# Side-chain changes in a minibinder modelled against HosA

The binder covered a largely helical surface of the transcriptional regulator HosA, where alanines, leucines and prolines formed a nonpolar patch bordered by charged side chains and a short loop. Structures and binding effects alike were computed with a model rather than measured.

Target sequence: MNRTLANTFFHLIRELLQDHSSQWQKSLPELSKQQYSILATVSETPGIEQVELMEAAISSKAALAELLSRMEGKGLLKREAGEQDKRRRFIYLTPAGQALFEASRPIADVIDNRYLERVNKEQYESALFALQTMVGKK

Starting binder, 85 residues: SGNSPSVIAELERKAREALKELVKLLKQAKVDPSVVKLFESALKTYIEVAKPAGAADLRRALRLTRKYVRIFRAEVRRQRAARGE

Co-folded model of the target and the binder:
Amino acid sequence: MNRTLANTFFHLIRELLQDHSSQWQKSLPELSKQQYSILATVSETPGIEQVELMEAAISSKAALAELLSRMEGKGLLKREAGEQDKRRRFIYLTPAGQALFEASRPIADVIDNRYLERVNKEQYESALFALQTMVGKK
Amino acid sequence: SGNSPSVIAELERKAREALKELVKLLKQAKVDPSVVKLFESALKTYIEVAKPAGAADLRRALRLTRKYVRIFRAEVRRQRAARGE
């Protein structure tokens, strides 16, 4: 049966994200997508300022601070005060955090590729542009 | 792929042995138990994903695991020296 609601844009987005989360939970059950995004971003940009992680975490300032505090308490990252401005916080991965990111990255890539290999390059680029526009990045 | 089953089996065995050593070192280094569990689960999954992908992917998993064996072996040594052991 072909359902009209099932073919609406935002219903399909929700279905895709729910399925992606199910695959993520099966493969990386103890590491949230949010934690992974923080590890990945800090690995790419060691010393990134804490406020700049709000976008990667898709998080409020307060919620991000709580998450970083827990990750620091588990020994995955360190927060260091700025030399010139002690109120600023700069984020670095520990060896354990870097190791966890590097072990998780190939798995995250496999999960993503299950969906990305279903479309061709033109479809992917068009969908990405549309999403960037909708979230206000274009 | 060009990968023989015996090469794949040997690489998997080496990767799983290195993972067991790494888990032991993480515990000796006093890494948070929940982080040790995350690390073990992630590397086990990586080896499982790499196996059907072939020898090159298993070699990458082995190299990654061995890299952190060296790092955490050094860390355990540093901690023991700090305690006078």
């Amino acid at each position: 049966m072909n359902r009209t609601l099932a073919n609406t844009f935002f219903h399909l987005i929700r279905e895709l994200l729910q399925d992606h989360s199910s695959q993520w939970q099966k493969s990386l059950p103890e590491l949230s997508k949010q934690q992974y995004s923080i590890l990945a971003t800090v690995s790419e940009t060691p010393g990134i300022e804490q406020v700049e992680l709000m976008e990667a975490a898709i998080s409020s300032k307060a919620a991000l601070a709580e998450l970083l505090s827990r990750m620091e308490g588990k020994g995955l990252l360190k927060r260091e005060a700025g030399e010139q401005d002690k109120r600023r916080r700069f984020i670095y991965l520990t060896p354990a955090g870097q190791a966890l990111f590097e072990a998780s990255r190939p798995i995250a890539d496999v999960i993503d590729n299950r969906y990305l290999e279903r479309v061709n390059k033109e479809q992917y680029e068009s969908a990405l542009f549309a999403l960037q526009t909708m979230v206000g990045k274009k | 792929s060009g990968n023989s089953p015996s090469v794949i089996a040997e690489l998997e065995r080496k990767a799983r042995e290195a993972l067991k050593e790494l888990v032991k070192l993480l515990k000796q280094a006093k890494v948070d138990p929940s982080v040790v569990k995350l690390f073990e689960s992630a590397l086990k999954t990586y080896i499982e994903v790499a196996k059907p992908a072939g020898a090159a992917d298993l070699r990458r998993a082995l190299r990654l695991t061995r890299k952190y064996v060296r790092i955490f072996r050094a860390e355990v040594r540093r901690q023991r020296a700090a305690r006078g052991e």

Target residues are labelled HosA throughout, and all others belong to the binder. The binder's second helix lay across HosA Ala99, Leu100, Ala103 and Ile107, while its third helix met HosA Pro95, Ala96 and Glu102. Each step was made on, and compared with, the baseline, meaning the best design up to that point.

## The flanks of the interface and the first helix

Step 1 put tryptophan in place of Ser34 and methionine in place of Ile71. In this variant, predicted recognition of the target was poorer. On the second helix, Ser34 had only grazed HosA Lys74, whereas tryptophan lay against both HosA Glu30 and Lys74. On the third, methionine reached HosA Pro95, where isoleucine had lacked a stable partner. The added contacts did not explain the loss, and neither change was tested alone.

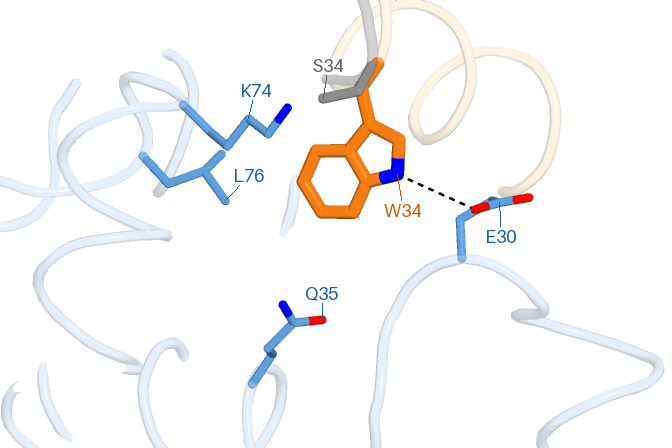
Tryptophan (orange) in place of Ser34 (gray), with HosA Glu30, Gln35, Lys74 and Leu76 in blue. Throughout, dashed lines are the polar contacts of just the one model drawn; the discussion ignores those that don't recur across predictions.

When the binder took on isoleucine in place of Tyr46 in step 2, the modelled result was weaker binding. This second-helix position kept its contacts with HosA Pro106 and Ile107 and added HosA Ala103. Elsewhere, Phe39 gained HosA Ala96, but Val49 lost HosA Val110. Isoleucine branches close to the backbone, which may have altered how this end of the helix sat on the target.

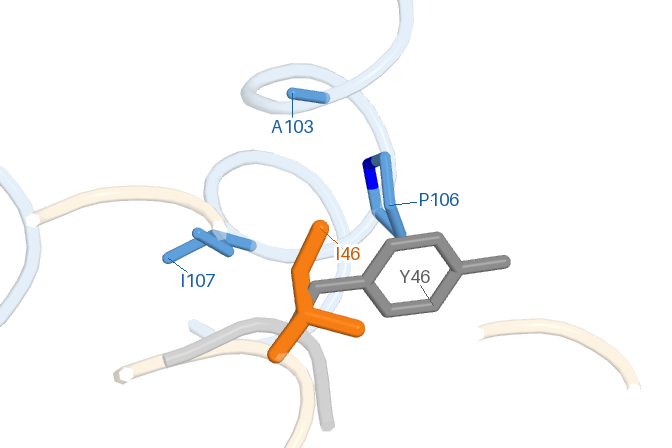
Isoleucine in place of Tyr46, with HosA Ala103, Pro106 and Ile107.

For leucine in place of Arg16, step 3, the prediction in short was no change in binding. Neither side chain engaged the target from this site on the first helix. Phe39 again picked up HosA Ala96, without evident benefit, and the starting design remained the baseline.

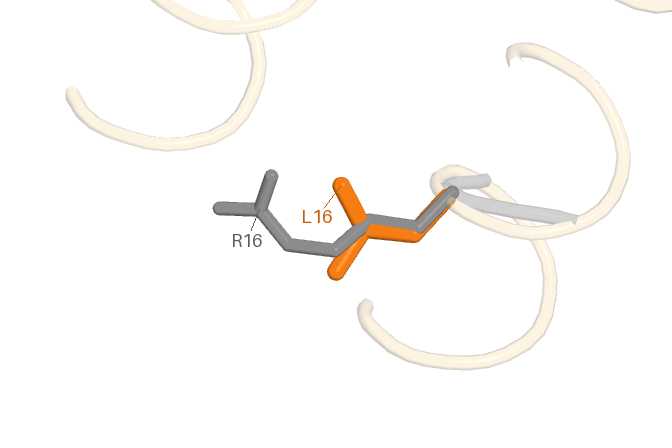
Leucine in place of Arg16, with no HosA residue near enough to be drawn.

## The middle of the second helix

In step 4 the binder was modified with alanine in place of Leu38 and phenylalanine in place of Leu43, and its predicted affinity rose sharply. Leu38 had rested against HosA Glu30, Leu31 and Leu100, and the smaller alanine kept all but HosA Leu31. Phenylalanine, like the leucine before it, sat on HosA Ala103.

An alanine on the target leaves room for a broad ring to cover it, while trimming position 38 may have let the helix settle beside the target's loop. Both explanations were inferences, and the gain could be assigned only to the pair. Both changes were carried into the new baseline.

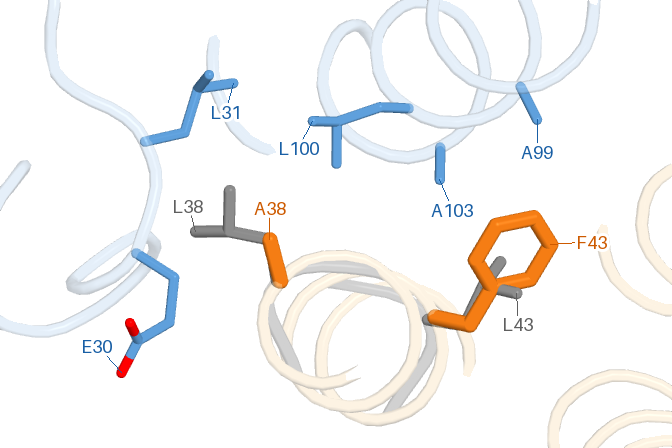
Alanine in place of Leu38 and phenylalanine in place of Leu43, with HosA Glu30, Leu31, Ala99, Leu100 and Ala103.

Modelling isoleucine in place of Phe39 in step 5 suggested better binding to the target. The ring had contacted HosA Ala99 and Leu100, whereas isoleucine contacted HosA Ala96 and Leu100. One turn along the binder's helix, Ala42 also came to rest on HosA Ala103. A more compact side chain that was still nonpolar plausibly allowed the two helices to fit more closely. Ile39 joined Ala38 and Phe43 in the baseline.

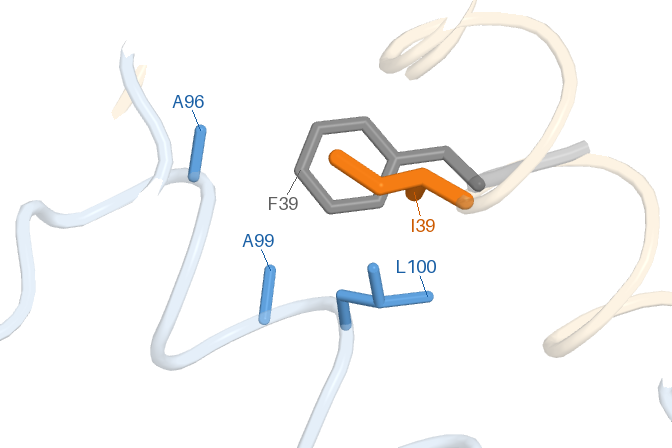
Isoleucine in place of Phe39, with HosA Ala96, Ala99 and Leu100.

## Around the nonpolar patch

Predicted affinity for the step 6 variant, with alanine in place of Leu64, stayed about the same. The shortened side chain on the third helix still met HosA Glu102, while Tyr46 gained HosA Ala103 and lost HosA Ile107. The extra nonpolar bulk of leucine apparently added little beside a charged residue. The change was not retained.

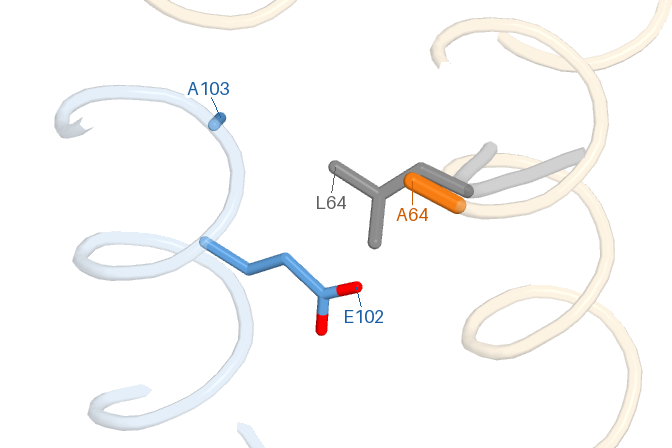
Alanine in place of Leu64, with HosA Glu102 and Ala103.

In the step 7 variant, with asparagine in place of Lys67, computed recognition of the target was intact. Lysine had formed a salt bridge from the third helix to HosA Glu102, and the shorter, neutral asparagine made no lasting contact. Phe43 gained HosA Ala99. Salt bridges at the edge of an interface compete with water and often contribute little, which may have been the case here. The baseline kept its lysine.

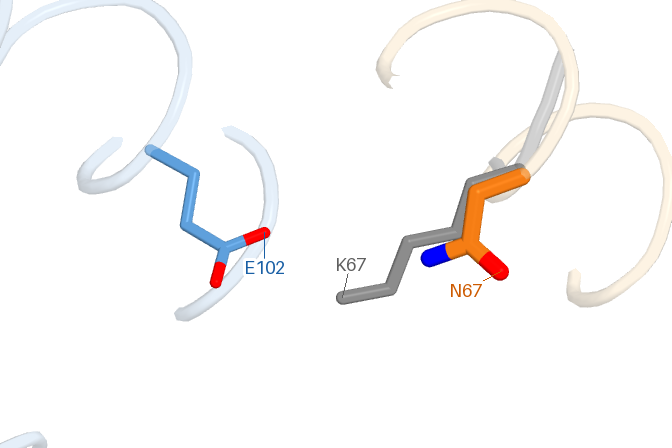
Asparagine in place of Lys67, with HosA Glu102.

Giving the binder leucine in place of Val31 in step 8 resulted in no appreciable change in predicted binding. From the loop before the second helix, valine had just brushed HosA Ala96, and the longer leucine settled against it. Phe43 also reached HosA Ala99. This fuller nonpolar contact brought no clear advantage, so Val31 stayed.

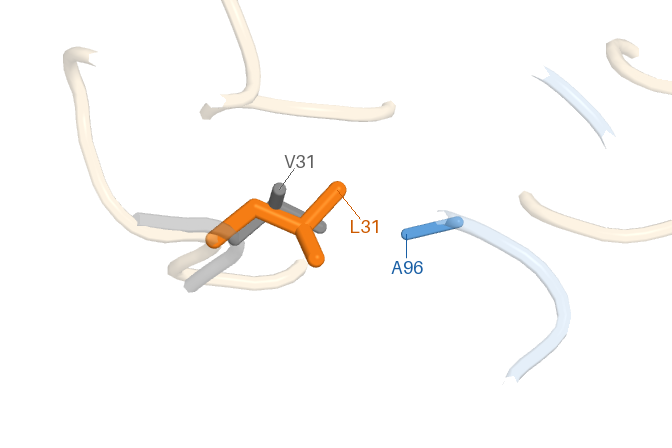
Leucine in place of Val31, with HosA Ala96.

For alanine in place of Tyr46, step 9, the computed verdict was essentially unchanged binding. Removing the ring gave up HosA Pro106 but preserved the contact with HosA Ile107, and Phe43 added HosA Ala99. The ring thus seemed dispensable in this baseline, although it was kept. The loss with isoleucine in step 2 may have reflected its branched shape or the different baseline more than the absence of tyrosine.

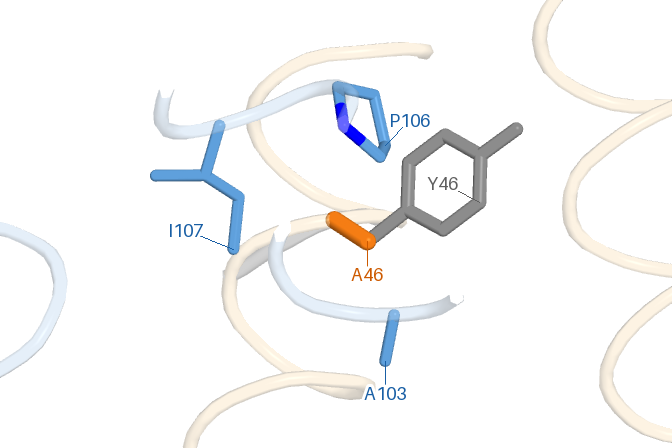
Alanine in place of Tyr46, with HosA Ala103, Pro106 and Ile107.

## The centre of the interface and the third helix

Step 10 modified the binder through tyrosine in place of Ile39 and leucine in place of Phe43, and its expected affinity fell steeply. Tyrosine gave up HosA Ala96 and spread over HosA Ala99, Leu100 and Ala103, while position 43 stayed on HosA Ala103. A large ring with a polar hydroxyl may have fitted this close, nonpolar junction poorly, although the return to Leu43 could also have contributed. Both changes were discarded.

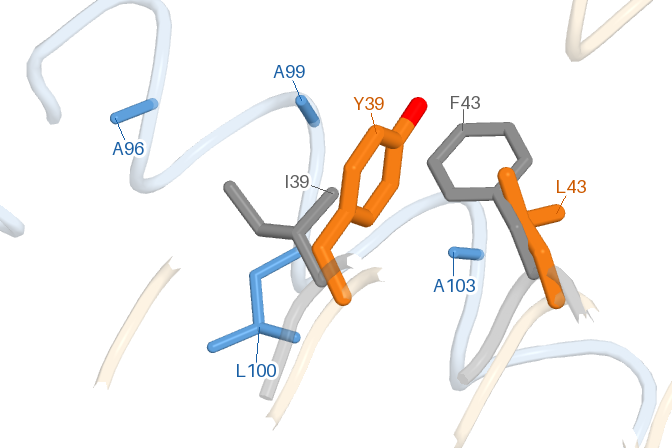
Tyrosine in place of Ile39 and leucine in place of Phe43, with HosA Ala96, Ala99, Leu100 and Ala103.

Modelling glutamate in place of Arg77 and arginine in place of Ala81 in step 11 suggested unchanged binding. Both positions lay toward the far end of the third helix and had no consistent target partner before or after. The rearranged charges were probably too remote to matter, and the baseline stood.

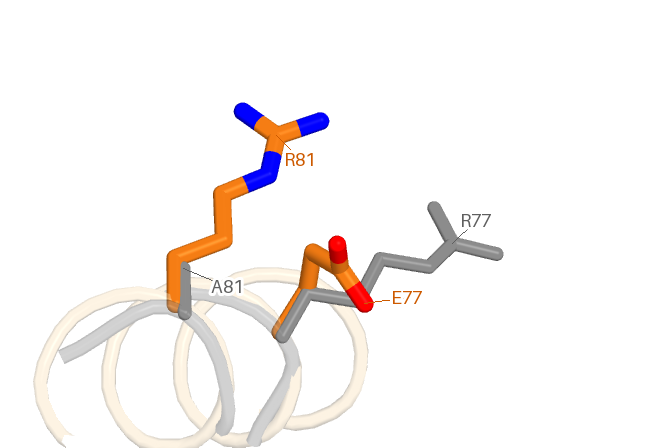
Glutamate in place of Arg77 and arginine in place of Ala81, with no HosA residue close enough to show.

Predicted affinity for the step 12 variant, with tryptophan in place of Ile39, dropped sharply. Tryptophan contacted HosA Ala99 and Leu100, as the original phenylalanine had, and lost HosA Ala96. Because the change was made alone, it showed that position 39 by itself could produce a large predicted loss. The bulky double ring probably hindered close packing of the helices, and Ile39 was kept.

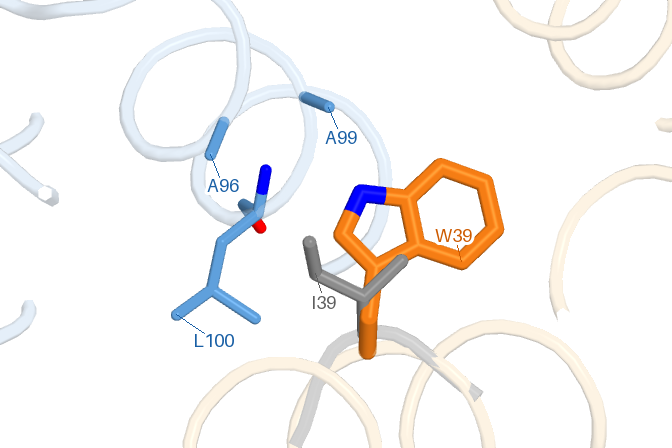
Tryptophan in place of Ile39, with HosA Ala96, Ala99 and Leu100.

In the step 13 variant, with tyrosine in place of both Ile39 and Leu64, modelled recognition of the target was far poorer. Tyr39 again left HosA Ala96 and covered HosA Ala99, Leu100 and Ala103, and this time Phe43 lost its hold on HosA Ala103. Tyr64 only skimmed HosA Glu102 and Arg105, where leucine had rested against the glutamate.

The ring at position 39 may have crowded Phe43 off its site. A contribution from Tyr64 could not be excluded, but every variant that replaced Ile39 with an aromatic residue had fared much worse. Neither change was kept.

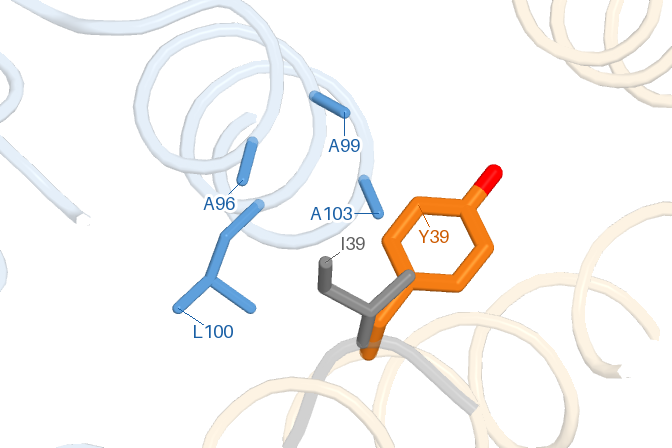
Tyrosine in place of Ile39, with HosA Ala96, Ala99, Leu100 and Ala103.

## The rim and the outward-facing positions

When the binder took on tryptophan in place of Ser41 in step 14, the result was little or no change in computed binding. Serine, on the second helix, had made only glancing contact with HosA Pro29 and Glu30. Tryptophan lay against HosA Pro29 and formed a hydrogen bond to the backbone of HosA Ser27, while Phe43 gained HosA Ala99. The new bond may simply have replaced one to water, and Ser41 remained in the baseline.

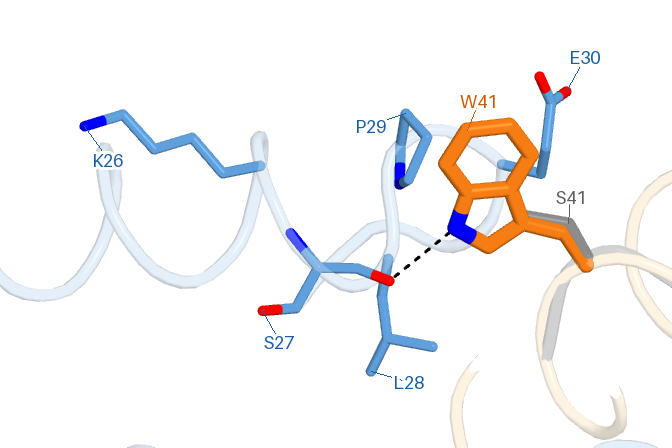
Tryptophan in place of Ser41, with HosA Lys26, Ser27, Leu28, Pro29 and Glu30.

For glycine in place of Asn3 and glutamine in place of Arg16, step 15, the prediction was, in brief, similar binding. These positions, in the opening loop and the first helix, stayed clear of the target. Phe43 touched HosA Ala99, a contact that had accompanied several unrelated neutral changes and so appeared to carry little weight. The changes were set aside.

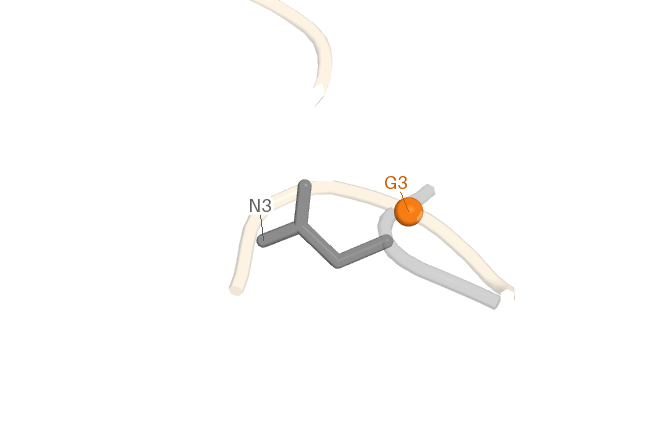
Glycine in place of Asn3, with no HosA residue within drawing range.

In step 16 the binder received tryptophan in place of Tyr46, and its predicted affinity held steady. The larger ring kept HosA Pro106 and Ile107 and added HosA Ala103. Since both alanine and tryptophan were tolerated, this site seemed much less confined than position 39. Tyr46 stayed in the baseline.

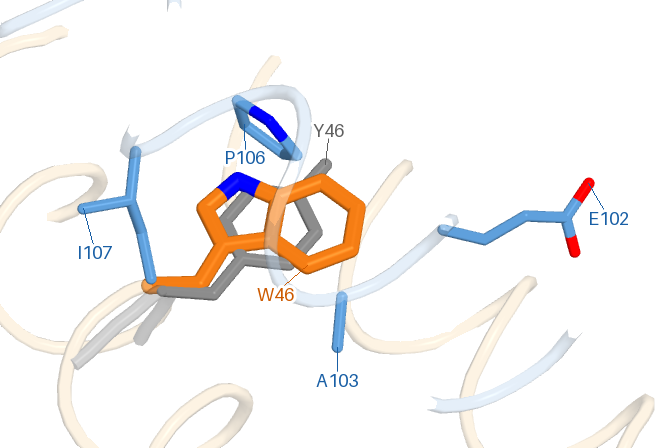
Tryptophan in place of Tyr46, with HosA Glu102, Ala103, Pro106 and Ile107.

Calculations for glutamate in place of Val7 and glycine in place of Lys30, step 17, suggested unchanged binding. Neither position, one in the first helix and the other in the following loop, engaged HosA in either form. Altered charge and a more flexible loop residue apparently left the interface undisturbed, and neither change was adopted.

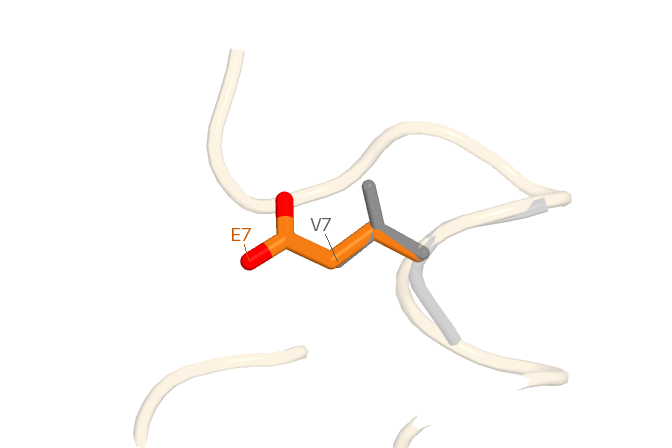
Glutamate in place of Val7, with no HosA residue near enough to appear.

Predicted affinity for the step 18 variant, with glutamate in place of Asp57 and isoleucine in place of Thr65, stayed about level. Neither original third-helix residue had a stable target contact. The longer glutamate just reached HosA Pro106, which offered it no complementary charge, and isoleucine found no partner. The baseline was retained.

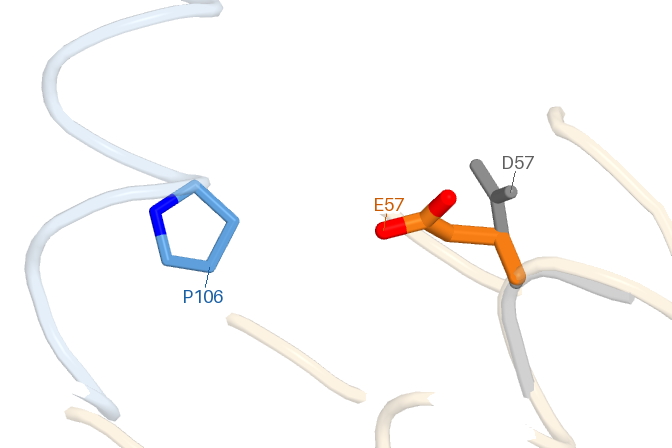
Glutamate in place of Asp57, with HosA Pro106.

## The interface as a whole

The best design overall was the one from step 5, with alanine in place of Leu38, isoleucine in place of Phe39 and phenylalanine in place of Leu43. Its predicted binding was far better than that of the starting design, and its interface was modelled with confidence.

Final sequence: SGNSPSVIAELERKAREALKELVKLLKQAKVDPSVVKAIESAFKTYIEVAKPAGAADLRRALRLTRKYVRIFRAEVRRQRAARGE

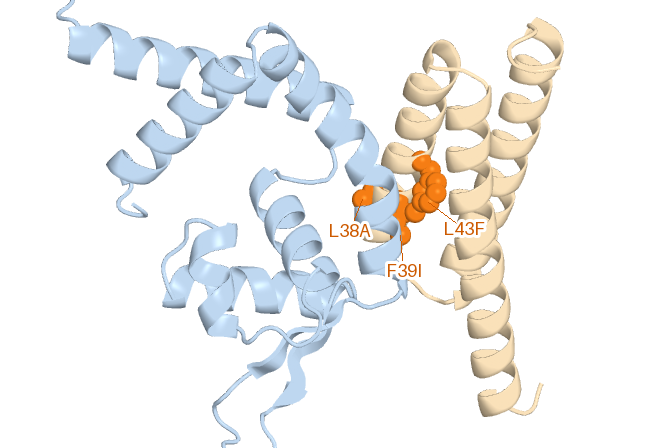
The whole final complex, with HosA in pale blue, the binder in pale orange and the side chains that differ from the start as orange spheres.

The predictions favored a closely fitting, nonpolar second helix. Position 39 was best served by a compact aliphatic side chain, isoleucine, against HosA Ala96 and Leu100. A small Ala38 on HosA Leu100 and an aromatic Phe43 on HosA Ala103 were favored as a pair. Around them, Val35 met HosA Lys74 and Leu76, Lys37 formed a salt bridge with HosA Glu30, and Ala42 rested on HosA Ala103. Thr45 hydrogen-bonded to the backbone of HosA Ser27, Tyr68 hydrogen-bonded to HosA Glu102, and Phe72 covered HosA Pro95 and Ala96. These surrounding positions were never varied, so their preferences remained untested.

The ring of Tyr46, the bulk of Leu64 and the salt bridge of Lys67 each appeared dispensable, and neither extra rim contacts nor changes away from the interface improved predicted binding. The predictions argued against isoleucine at position 46 and the pairing of Trp34 with Met71, at least in the starting design, and most strongly against a large aromatic side chain at position 39.